Client: My target is a Rieske domain-containing protein from Chloroflexota, and my binder is a nanobody.

Target sequence: MVDSPKSSSSNYKEVKLGSTNIFTSLPCLISIDQENYFLVQNQSGRYSLLSDVCPHMWGTIIIRDDCFLCPDHGWRFDLSKGICINGPRSQMYNIDVINRNGILFAQFQYQ

Starting design: QVQLQESGGGLVQPGGSLRLSCAASGSSIRSMDMGWYRQDPGKGRELVALITTDGILIYAGSVKGRFTISRDNAKNTVYLEMSSLKPEDTAVYYCNAEKYLSDDESEQFWGQGTQVTVSS

How does the design sit on the target?

Consultant: Mainly through CDR2, which lies along a target strand. With each chain numbered sequentially, binder L57 and Y59 form backbone hydrogen bonds with target S31 and L29, respectively. Binder I56 rests against target V15 and I32, and binder I58 against target F23 and I30. Framework K64 also touches target L29, while Y100 in CDR3 meets target K16. All the structures and outcomes here are computed predictions, judged at the interface, rather than measurements.

Client: With that as the template, what do D33->E and I58->A do?

Consultant: The mutant scores far below the template, and the model cannot place it reliably. Binder D33, in CDR1, has no steady contact to lose, whereas alanine at 58 removes most of the side chain that meets target F23 and I30. Lost hydrophobic packing is the likely cause, though the two changes are not separated.

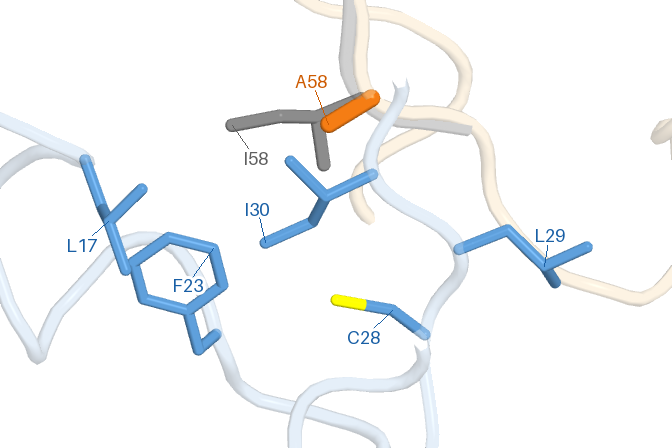
I58->A near target F23 and I30, with the old side chain gray, the new one orange and target residues blue. Each close-up shows one of several predicted models, with close polar atoms joined by dashes; the discussion ignores those that don't recur across predictions.

Client: And D33->E with L57->N?

Consultant: That is a predicted loss. The backbone pairing slips along the strand: binder residue 57 moves from target S31 to target D33, binder Y59 moves to S31, and binder G61 takes over L29. Binder I56 and I58 lose target I32 and F23, while the new E33 only grazes target K16, L17 and G18. Asparagine favors strands less than leucine does, which may encourage the slip.

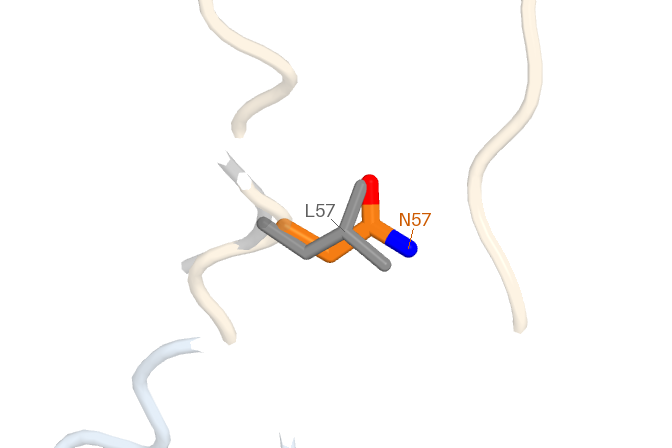
L57->N, with the old binder laid onto the new pose.

Client: What about S102->P in CDR3?

Consultant: It scores about level with the template, which stays as it is. Neither serine nor proline keeps a contact with the target, and the loop seems to tolerate the stiffer residue.

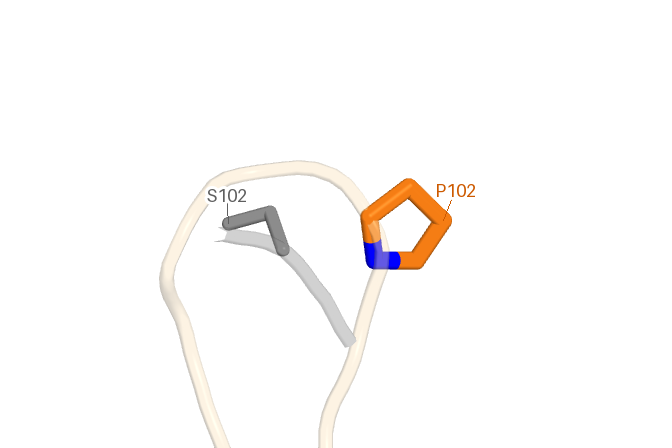
A close-up of S102->P in the binder.

Client: Suppose I combine L57->I and D103->M.

Consultant: By the model, that mutant is much less likely to bind. In the template, L57 both pairs with and leans on target S31, while binder D103 just brushes target I103. The mutant has no dependable pose, so the contacts cannot say which change does the damage.

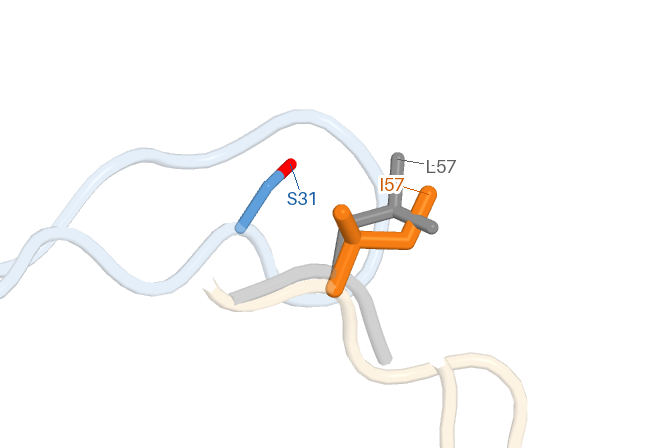
L57->I beside target S31, laid onto the template's pose.

Client: How does I56->P fare?

Consultant: It scores below the template. Isoleucine lies against target V15 and I32, and with proline the binder's placement becomes uncertain. Proline restricts the backbone, so it may distort the neighboring strand pairing as well as alter that packing.

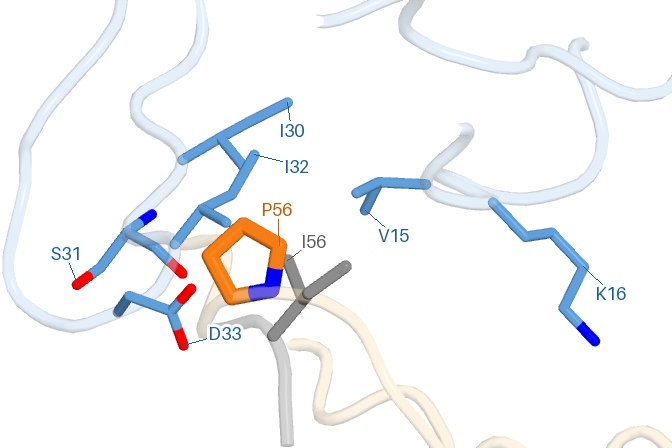
I56->P on the template's pose, near target V15, S31 and I32.

Client: What of I56->S together with Y59->M?

Consultant: A large predicted loss, with no trustworthy pose. Serine puts a small polar group where isoleucine covers target V15 and I32. Binder Y59 bonds to target L29 through its backbone, which methionine could also do, so I suspect position 56, although this pair cannot establish that.

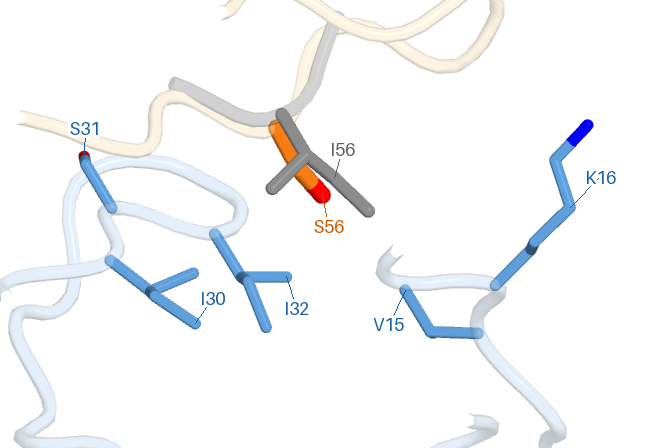
I56->S on the template's pose, near target V15 and I32.

Client: And I58->K alone?

Consultant: That falls far below the template. The model finds no convincing arrangement to replace the one where I58 nestles against target F23 and I30. Burying a charged amine among those nonpolar side chains would probably be costly.

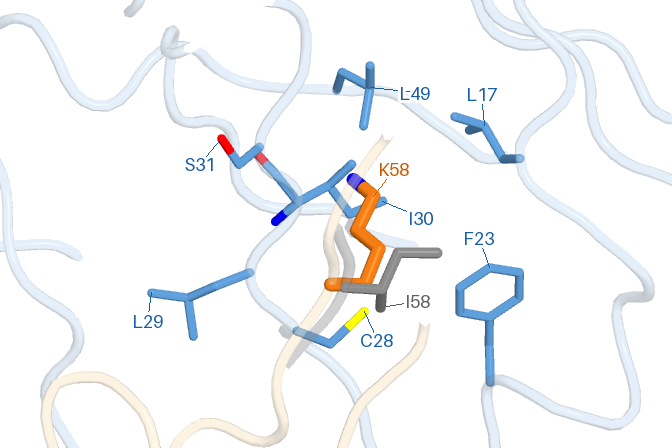
I58->K on the template's pose, among target L17, F23 and I30.

Client: What happens with D103->E and D104->T?

Consultant: This is a predicted gain, and the mutant becomes the template. Where binder D103 hardly reaches the target, E103 forms a salt bridge with target R100 and lies against R100 and F105. Binder T104 touches target N101, whereas D104 has no steady partner. Glutamate's extra reach and threonine's uncharged surface could both help, so neither gets sole credit.

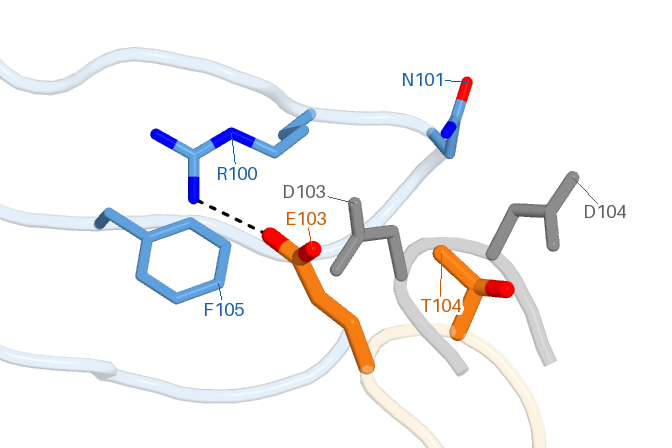
D103->E and D104->T with target R100, N101 and F105.

Client: On that template, what does I56->S do by itself?

Consultant: It makes binding much less likely, by the model. Serine still touches target V15 and hydrogen bonds to target K13, but no longer meets I32. The pose shifts: binder L57 trades target S31 for target D33, binder I58 loses target F23, and binder Y59 loses its bond to target L29. A nonpolar side chain at 56 appears to help hold the strands in register.

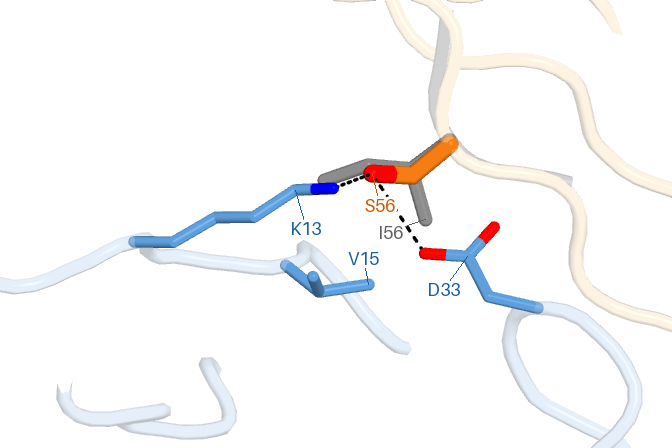
I56->S in the new pose, with target K13, V15 and D33.

Client: And L57->N by itself?

Consultant: The predicted loss is large. The binder adopts a different pose, with N57 bonding to the backbone of target D33 instead of S31. The same switch appears in the earlier mutant containing this change, suggesting that a side chain can decide where its backbone pairs.

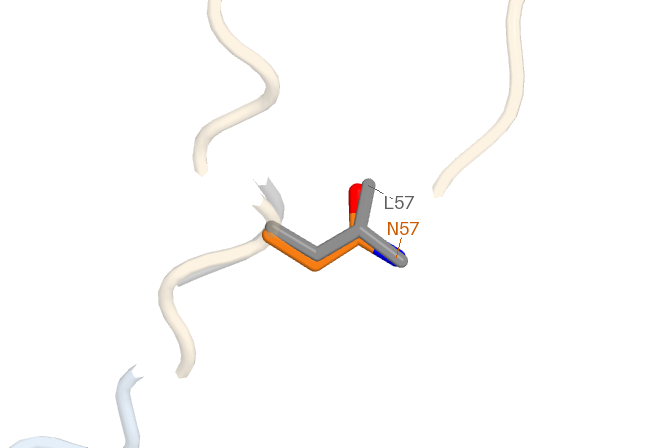
L57->N, with the old binder overlaid on the mutant's pose.

Client: What about I56->V?

Consultant: It scores above the template and replaces it. Valine keeps the contact with target I32 and gives up V15. Elsewhere, binder D33 gains a salt bridge with target K16, framework L47 meets target I22, and binder T104 reaches target I103. Valine is smaller but still nonpolar and well suited to strands, so it may let the binder settle more snugly.

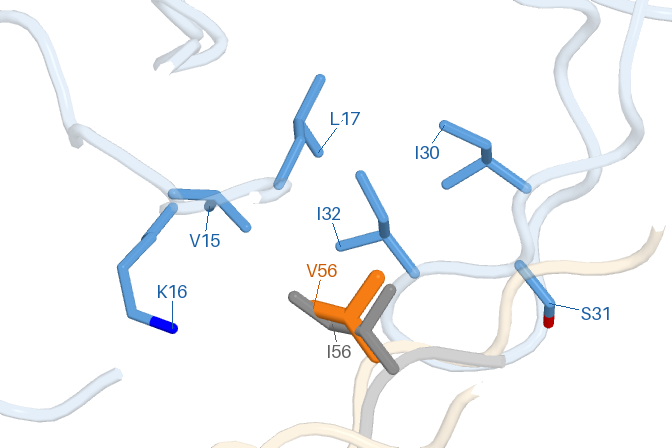
I56->V near target V15, I30 and I32.

Client: How does E107->R compare?

Consultant: There is no appreciable predicted change, so E107 stays. Neither residue at this CDR3 position holds a target contact, which probably explains why reversing the charge matters so little.

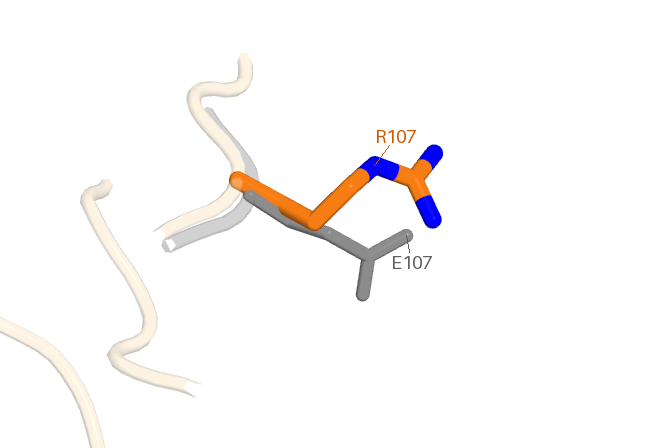
A close-up of E107->R in the binder.

Client: And E103->S?

Consultant: The mutant is about as likely to bind, by the model, and the template keeps E103. Serine gives up the salt bridge to target R100 and the packing against R100 and F105, and binder T104 loses target I103. However, glutamate also sits near the negatively charged target E14, so relief of that repulsion may offset the lost contacts.

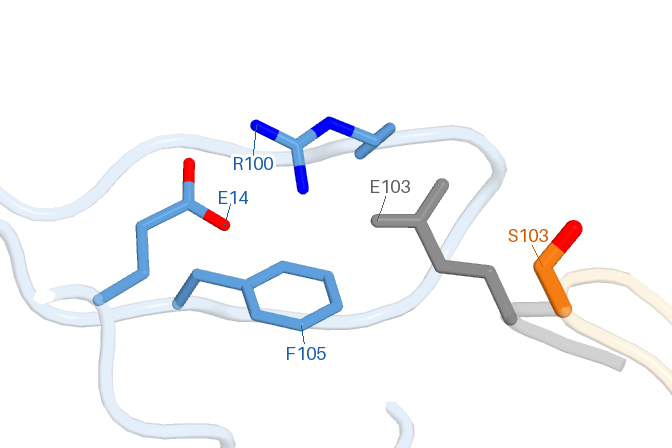
E103->S with target E14, R100 and F105.

Client: What do D54->N and E103->F do together?

Consultant: They score far below the template, leaving no reliable pose. Binder D54 has no steady target contact, though it could help shape CDR2. Phenylalanine cannot form E103's salt bridge and may be too bulky beside target R100 and F105. Either change could be responsible.

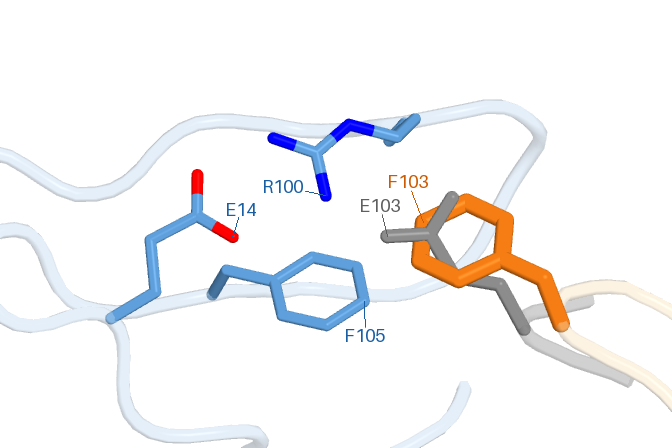
E103->F on the template's pose, near target E14, R100 and F105.

Client: What about Y59->R with Y100->P?

Consultant: Neither a predicted gain nor a loss, so the template stands. Binder R59 keeps both the backbone bond and the packing with target L29, perhaps because its long side chain can stand in for the ring. Proline drops binder Y100's contacts with target K16 and I103. Binder D33 also loses its salt bridge to target K16, and binder E103 loses its packing against target R100 while escaping target E14. The contacts do not fully explain why this costs so little.

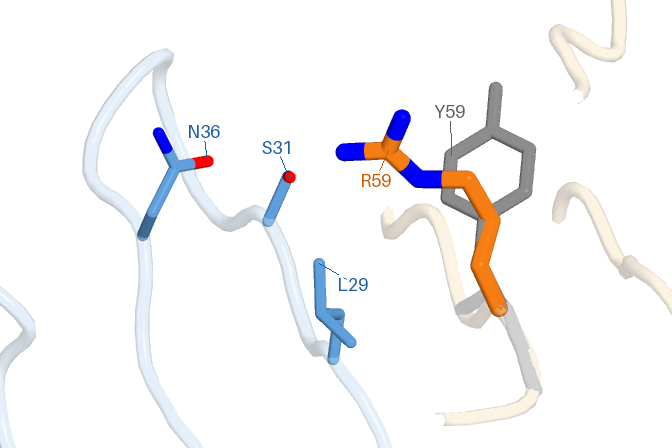
Y59->R with target L29, S31 and N36.

Client: And E103->A?

Consultant: It scores roughly the same as the template and is not carried forward. Alanine only skims target I103 and F105, with neither glutamate's attraction to target R100 nor its repulsion from target E14. As with serine, the salt bridge looks dispensable.

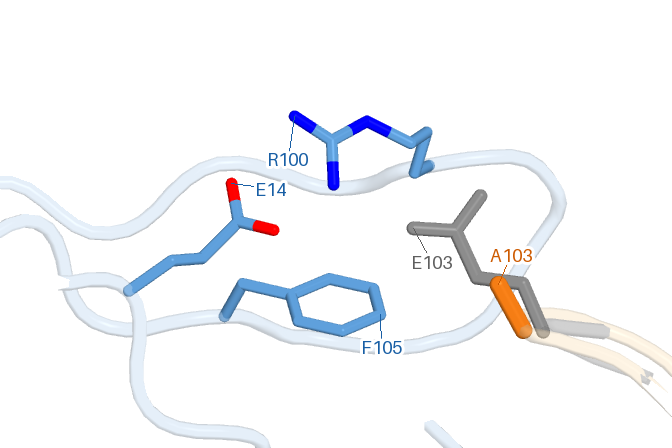
E103->A with target E14, R100 and F105.

Client: Which design comes out best overall?

Consultant: The one carrying I56->V, D103->E and D104->T. It scores far above the starting design, and its interface is predicted with confidence.

Final design: QVQLQESGGGLVQPGGSLRLSCAASGSSIRSMDMGWYRQDPGKGRELVALITTDGVLIYAGSVKGRFTISRDNAKNTVYLEMSSLKPEDTAVYYCNAEKYLSETESEQFWGQGTQVTVSS

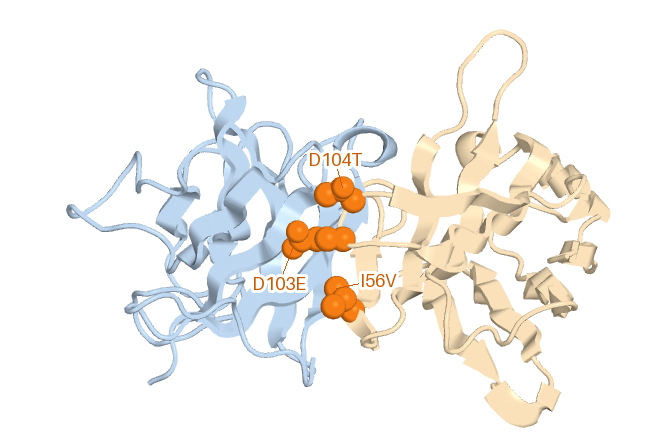
The whole final complex, with the target pale blue, the binder pale orange and the side chains of V56, E103 and T104 as orange spheres.

Client: So what does this target want from a binder?

Consultant: The predictions favor a CDR2 strand paired with the target's backbone, binder 57 to target S31 and binder 59 to target L29, with nonpolar side chains holding it in register. At binder 56, valine against target I32 does best, ahead of isoleucine. At binder 58, they favor keeping isoleucine against target L17, F23 and I30. Leucine is the safest choice at 57, while 59 accepts tyrosine or, in the one combination tried, arginine.

Around that core, the favored design has binder D33 paired with target K16, binder L47 against target I22, and binder T104 against target N101 and I103. CDR3 appears more forgiving: glutamate, serine and alanine score alike at binder 103, and the changes tried at binder 100, 102 and 107 are tolerated.

The predictions argue against serine or proline at 56, asparagine at 57 and lysine at 58. Alanine at 58, isoleucine at 57 and large nonpolar residues at 103 also deserve caution, although each appears only alongside another change.